# Substitutions in a minibinder against Holliday junction resolvase RecU

The binder covers a surface of RecU, a Holliday junction resolvase from Mycoplasmatota, formed by the N-terminal region and its helix, neighbouring strands, and a loop near the C-terminus. All structures and effects on binding described here come from a prediction model, not from experiments.

Target sequence: MNHKNRGMFLEKIINNTIEFYCENDIAIFHKKNLDISFKAVSKNLAVNDAFIFKKSTVDYYGIYKGIFIAFEAKSTNENALNLKQIPEHQLNYLQKIRKHYGCAFFIIFFKQLEKFYIVSISKIDLSWKSITVEFLEKQGFEIALTYPGIIDFIGYIEQML

Starting 63-residue minibinder: MTEATRQQLIRLRNFKAKHQALLAALNATGDRGDVAEGDDFWYRLLIRVGKRDIKAILEREAQ

Backbone model:
């Protein structure tokens, strides 16, 4: 389905953006690698029941001016992001980051509109069905894709604390 | 026009041309897979960024 390819584009932009920050000594960010755990290693050293043991975290994290930052990036072909498509553990982790005085947010790309938004998790009610473009225009920030192929989200961090 | 602005225009024109060439090369392969569709969308968007920013500078310089 065409819906699967949307994440590859947004991931490419964010990876380019965080590389730009690191190379220019602006901030340090990383994309989380898959963390794999094992329930057991048998006596013959065979790996049993491999699974992702850190699925309770988010894809991106970093530091800017001493502030720990964690975020997820989501894209959609619709004018709203369906909250059922977000694993509960991602939302719970982002809420915990804010509890510990970090910055936690979503970056959302609407492919049909070709628009990017950033929004603090503090503005989102987990009981909602979706996050709409109309809501994001009021409670979030639109960010532009700019030269040299980045979405410059760092300028919004202080406003989302 | 300042030298800094002239250099910015050169960088933007090179940026646009780079992605135009990447898009042309992609289209020449005939690849229609998921990665190729993503790259097509990416290159087209970056070309528009280049065009937009060049236009903005030229309009500013014409004031």
């Amino acid at each position: 389905m065409n819906h699967k390819n949307r994440g590859m584009f947004l991931e490419k932009i964010i990876n380019n953006t965080i590389e730009f920050y690191c190379e220019n000594d602006i901030a340090i960010f990383h994309k989380k690698n898959l963390d794999i755990s094992f329930k057991a290693v048998s006596k013959n050293l065979a790996v049993n029941d491999a699974f992702i043991f850190k699925k309770s975290t988010v894809d991106y994290y970093g530091i800017y001016k001493g502030i720990f930052i964690a975020f997820e990036a989501k894209s959609t072909n619709e004018n709203a992001l369906n909250l059922k498509q977000i694993p509960e553990h991602q939302l719970n982790y982002l809420q915990k980051i804010r509890k510990h005085y970090g910055c936690a947010f979503f970056i959302i790309f609407f492919k049909q509109l070709e628009k990017f938004y950033i929004v603090s998790i503090s503005k989102i009610d987990l009981s909602w069905k979706s996050i709409t473009v109309e809501f994001l225009e009021k409670q979030g920030f639109e960010i532009a894709l700019t030269y040299p192929g980045i979405i410059d989200f760092i300028g919004y961090i202080e406003q989302m604390l | 026009m300042t030298e800094a602005t002239r250099q910015q225009l050169i960088r933007l024109r090179n940026f646009k041309a780079k992605h135009q060439a990447l898009l042309a090369a992609l289209n020449a392969t005939g690849d229609r897979g998921d990665v190729a569709e993503g790259d097509d969308f990416w290159y087209r968007l970056l070309i528009r960024v280049g065009k937009r920013d060049i236009k903005a500078i030229l309009e500013r310089e014409a004031q």

Each design is made from and compared with the template, the best design so far. Substitutions always refer to the binder.

## D34L

Asp34, in the binder's second helix, only grazes target Asn5. With leucine here, predicted affinity is far lower, and the model cannot place the binder reliably. So slight an original contact does not explain the loss.

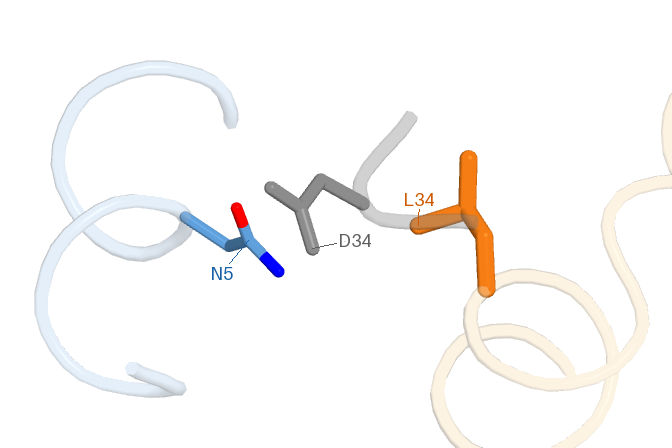
D34L laid onto the template's pose near target Asn5, with the old side chain gray, the new one orange and target residues blue. Here and below, any dashes link polar atoms that lie close in one sampled model; the text goes by what most predictions agree on, which may be fewer bonds.

## D53Y

Tyrosine replaces Asp53, a second-helix residue in marginal contact with target Tyr147. The design ranks far lower and has no dependable binding mode. A bulky ring may be hard to accommodate beside this target loop.

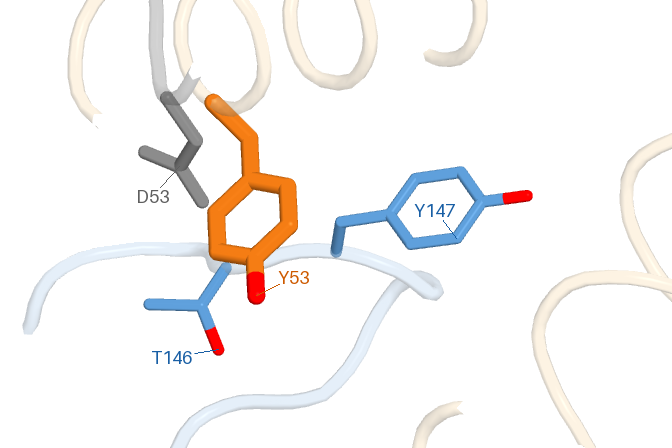
D53Y with target Thr146 and Tyr147.

## W42Y

Trp42, midway along the second helix, rests against target Phe9, Ile13 and Gly149. Tyrosine here is predicted to strengthen binding and is carried forward. It keeps Phe9 and Ile13, exchanges Gly149 for Lys12 and hydrogen-bonds to target Asn16. Its likely advantage is a hydroxyl that reaches a polar partner while the ring still covers nonpolar surface.

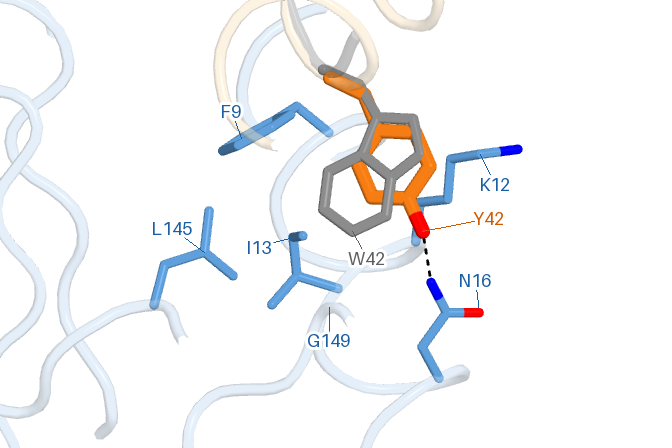
W42Y among target Phe9, Lys12, Ile13, Asn16 and Gly149.

## G38N

Asparagine replaces Gly38, which makes no consistent target contact from the second helix. The result is a better predicted binder and becomes the template. Asn38 lies against target Met8 and Phe9 and hydrogen-bonds to the Phe9 backbone, probably filling space that glycine leaves empty.

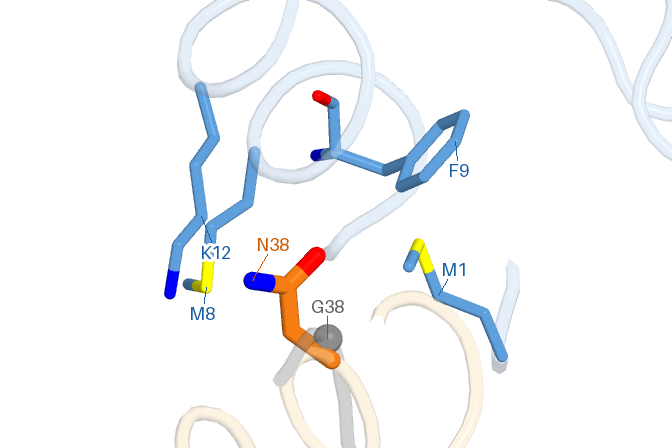
G38N with target Met1, Met8, Phe9 and Lys12.

## F15I+D39H+Y42E

In the template, first-helix Phe15 covers target Tyr147 and Pro148, second-helix Asp39 forms a salt bridge with target Lys12, and Tyr42 sits against the target helix. Replacing all three makes the design far less likely to bind, by the model. No reliable complex emerges. Lost aromatic packing is a plausible cause, though the individual effects cannot be separated.

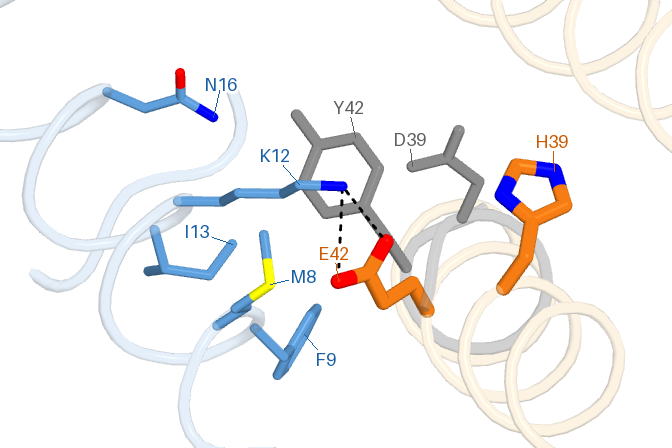
Y42E and D39H with target Phe9, Lys12, Ile13 and Asn16.

## V35W

Val35, in the second helix, brushes target Met8. With tryptophan in its place, the design ranks lower. The larger ring does pack against Met8, so the contacts alone do not account for the decline.

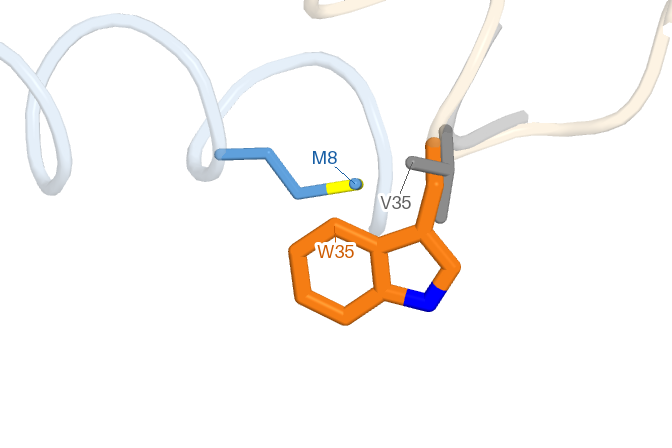
V35W beside target Met8.

## Q8V+E37N+F41V

This design alters first-helix Gln8, which skims target Tyr147, and second-helix Glu37 and Phe41. Glu37 hydrogen-bonds to target Asn2, while Phe41 nestles among target Phe9, Phe109 and Lys111. Predicted affinity is much lower, and the binder's placement becomes uncertain. Valine may be too short to fill the phenylalanine site, but the other substitutions could contribute.

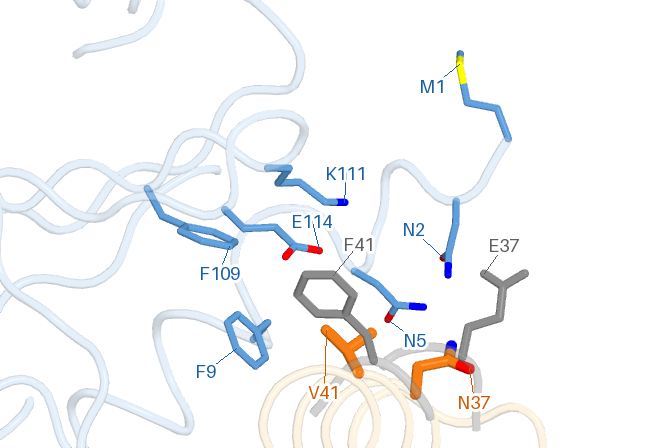
F41V and E37N with target Asn2, Asn5, Phe9, Phe109 and Lys111.

## L45Q

Glutamine replaces Leu45, which contacts target Phe9, Glu114 and Leu145 from the second helix. Predicted affinity is higher, and the substitution joins the template. Gln45 stays against Phe9 and hydrogen-bonds to Glu114, suggesting that an amide suits this partly charged site. The gain comes despite lost packing between position 45 and Leu145, binder Arg11 and target Tyr147, and binder Asn38 and target Phe9.

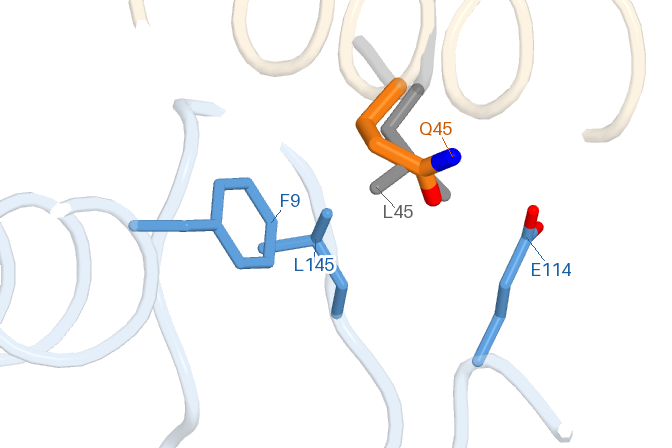
L45Q with target Phe9, Glu114 and Leu145.

## D40R

Asp40, in the second helix, has no lasting contact with the target. Reversing its charge with arginine leaves predicted affinity about the same, and the template stands. Arg40 likewise finds no partner, which probably explains the tolerance.

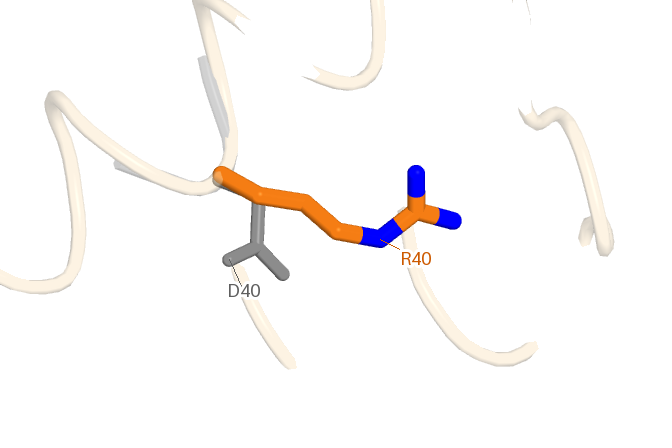
D40R, with no target residue near enough to draw.

## D39E

Glutamate lengthens binder Asp39, the salt-bridge partner of target Lys12. The design ranks about level with the template, which keeps aspartate. Glu39 holds no stable target contact, so the bridge appears to contribute little.

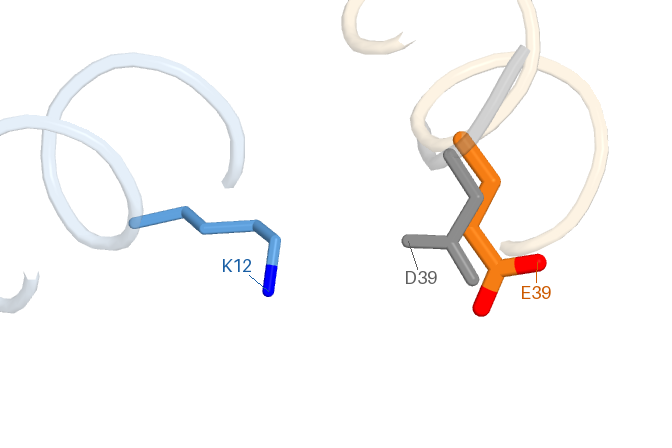
D39E beside target Lys12.

## V35F

Binder Val35, which now rests on target Met8, is changed to phenylalanine. Predicted binding is essentially unchanged, and valine stays. Phe35 also meets only Met8. Together with the tryptophan result, this suggests that extra bulk here earns nothing.

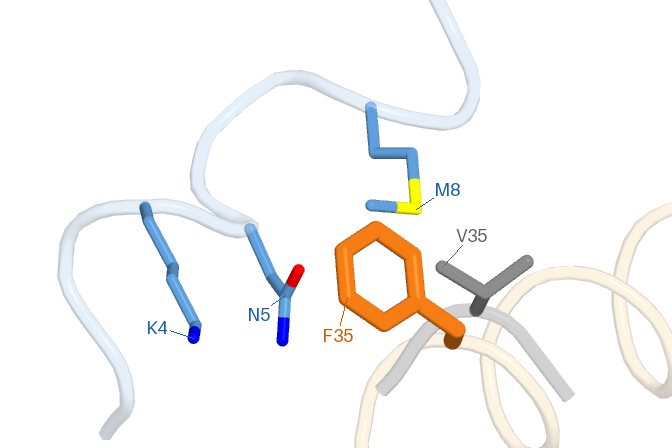
V35F with target Lys4, Asn5 and Met8.

## R11F

Arg11, in the binder's first helix, lies at the fringe of target Tyr147. Phenylalanine here gives a comparable predicted binder and is not adopted. The two rings make only glancing contact, apparently too little for useful stacking.

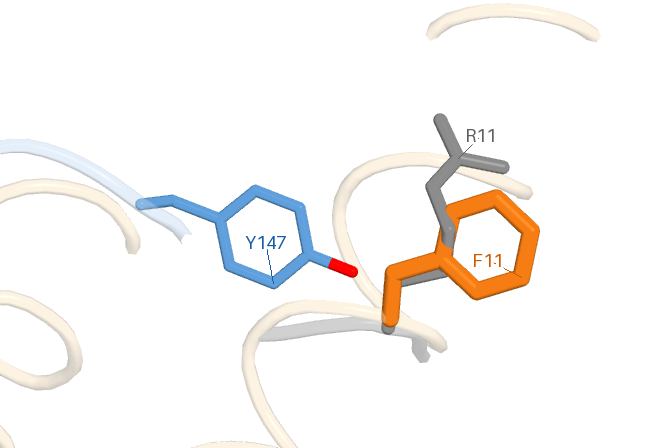
R11F beside target Tyr147.

## R11G

Glycine removes the same Arg11 side chain from the edge of target Tyr147. The ranking hardly moves, and the template is retained. Contact remains marginal, so this side chain seems to matter little.

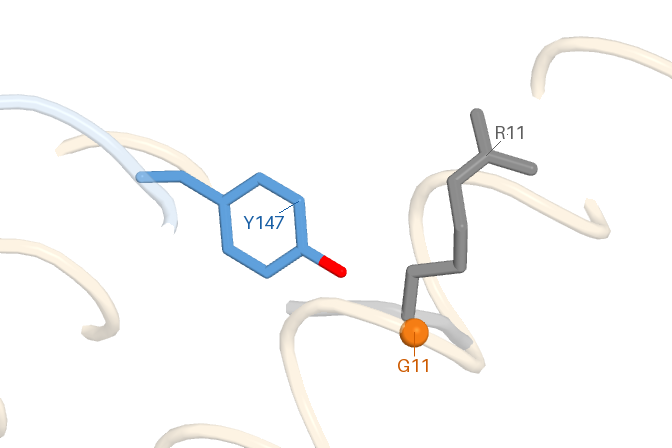
R11G beside target Tyr147.

## Y42W

Tryptophan returns in place of binder Tyr42, which touches target Phe9, Lys12 and Ile13 and hydrogen-bonds to Asn16. The reversal is predicted to weaken binding greatly. Trp42 contacts target Lys12, Ile13, Asn16 and Gly149 but lacks the hydrogen bond and the Phe9 packing, and binder Leu46 loses Gly149. This supports the inference that tyrosine's size and hydroxyl fit the site better.

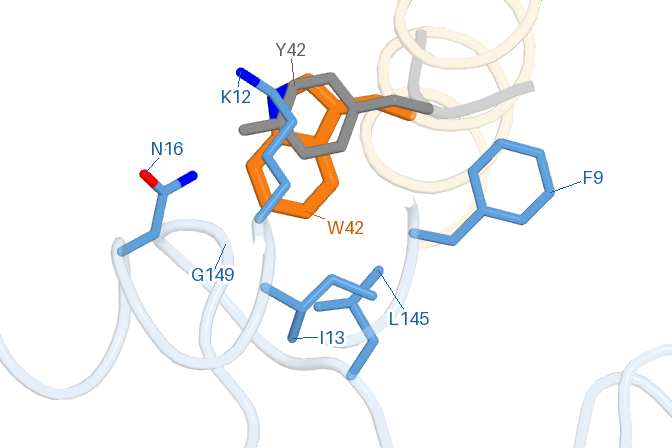
Y42W among target Phe9, Lys12, Ile13, Asn16 and Gly149.

## R48G

Second-helix Arg48 forms a salt bridge with target Glu114. With glycine instead, the design is about as likely to bind, by the model, and the template keeps arginine. Gly48 makes no regular target contact. The bridge may be dispensable because binder Gln45 already engages Glu114.

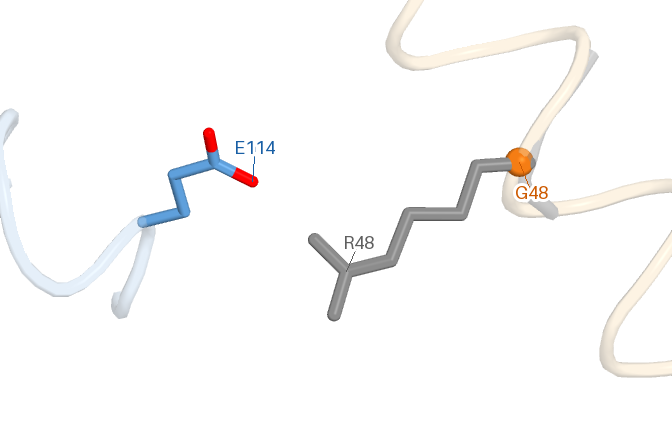
R48G beside target Glu114.

## N38M+R48H+D53E

Before these substitutions, binder Asn38 touches target Met8 and hydrogen-bonds to the Phe9 backbone, Arg48 pairs with target Glu114, and Asp53 scarcely reaches target Tyr147. The combination ranks higher and becomes the template.

Met38 lies across target Met8, Phe9 and Lys12, while His48 gives up the salt bridge. Glu53 leans on Tyr147 and hydrogen-bonds to its backbone, and binder Glu37 and Phe41 gain contact with target Met1. Broader packing at 38 and longer reach at 53 may both help, but neither is tested alone.

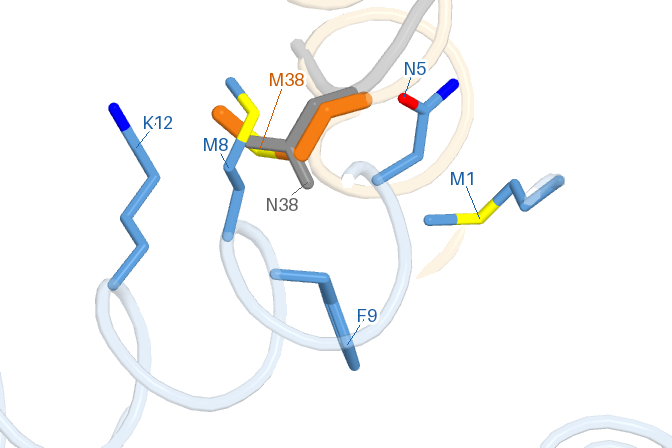
N38M with target Met1, Asn5, Met8, Phe9 and Lys12.

## M38I+V49Q+R52I

Along the binder's second helix, Met38 spans target Met8, Phe9 and Lys12, Val49 meets target Leu145 and Thr146, and Arg52 hydrogen-bonds to the Leu145 backbone. Substituting all three gives a far poorer predicted binder.

Ile38 trades Lys12 for target Asn5, Gln49 keeps valine's partners, and Ile52 disengages from the target. Binder Asp34 shifts its hydrogen bond from target Asn2 to Asn5, while binder Val35 and Glu53 lose their packing on Met8 and Tyr147, respectively. The lost backbone bond or a poorer fit of branched isoleucine at 38 could be responsible, and Gln49 cannot be excluded.

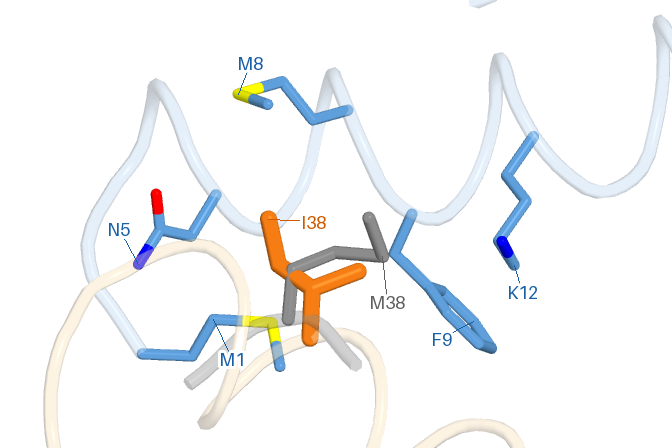
M38I with target Met1, Asn5, Met8, Phe9 and Lys12.

## F41I+Y42E+R52A

Binder Phe41 contacts target Met1, Phe9, Phe109, Lys111 and Glu114, while Tyr42 engages the target helix and Arg52 the target's Leu145 backbone. With all three replaced, predicted affinity is far lower, and the model finds no convincing bound arrangement. Removing both rings and placing a charge near target Phe9 and Ile13 probably disrupts the interface core, although no single cause is isolated.

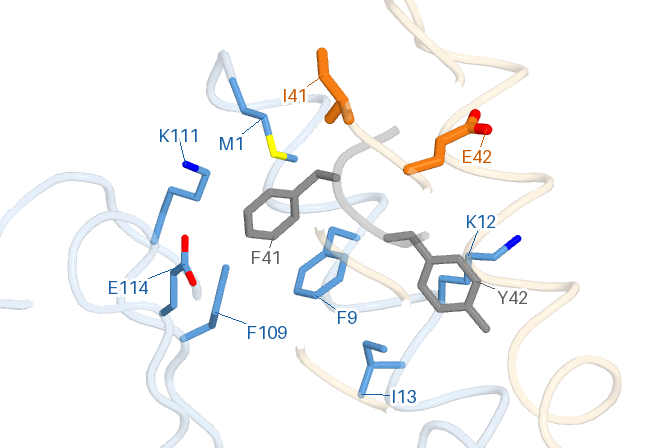
F41I and Y42E laid onto the template's pose, with target Phe9, Lys12, Ile13, Phe109 and Lys111.

## The resulting design and what the predictions favor

The best design overall carries G38M+W42Y+L45Q+R48H+D53E. It ranks far higher than the start, and its interface is predicted with confidence.

Final sequence: MTEATRQQLIRLRNFKAKHQALLAALNATGDRGDVAEMDDFYYRQLIHVGKREIKAILEREAQ

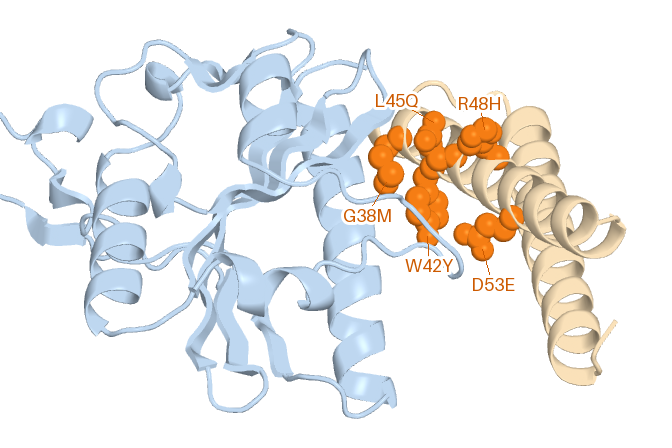
The final complex, with the target pale blue, the binder pale orange and side chains that differ from the start as orange spheres.

The predictions favor a binder whose second helix surrounds target Phe9 using positions 38, 41, 42 and 45. Single substitutions support tyrosine at 42 and glutamine at 45, which combine packing with hydrogen bonds to target Asn16 and Glu114, respectively. Position 38 benefits from a side chain that reaches the target helix. Support for methionine there, and for phenylalanine at 41, comes from contacts and combined substitutions.

Against the target loop from Leu145 to Gly149, the favored design places nonpolar Leu12, Phe15, Leu46 and Val49, with long polar side chains at 52 and 53 bonding to the backbone. Binder positions 11 and 40 tolerate the changes tried, and the salt bridges from 39 and 48 appear optional. The predictions disfavor leucine at 34, tryptophan at 35 or 42, tyrosine at 53, and combinations that strip the aromatic rings from 41 or 42.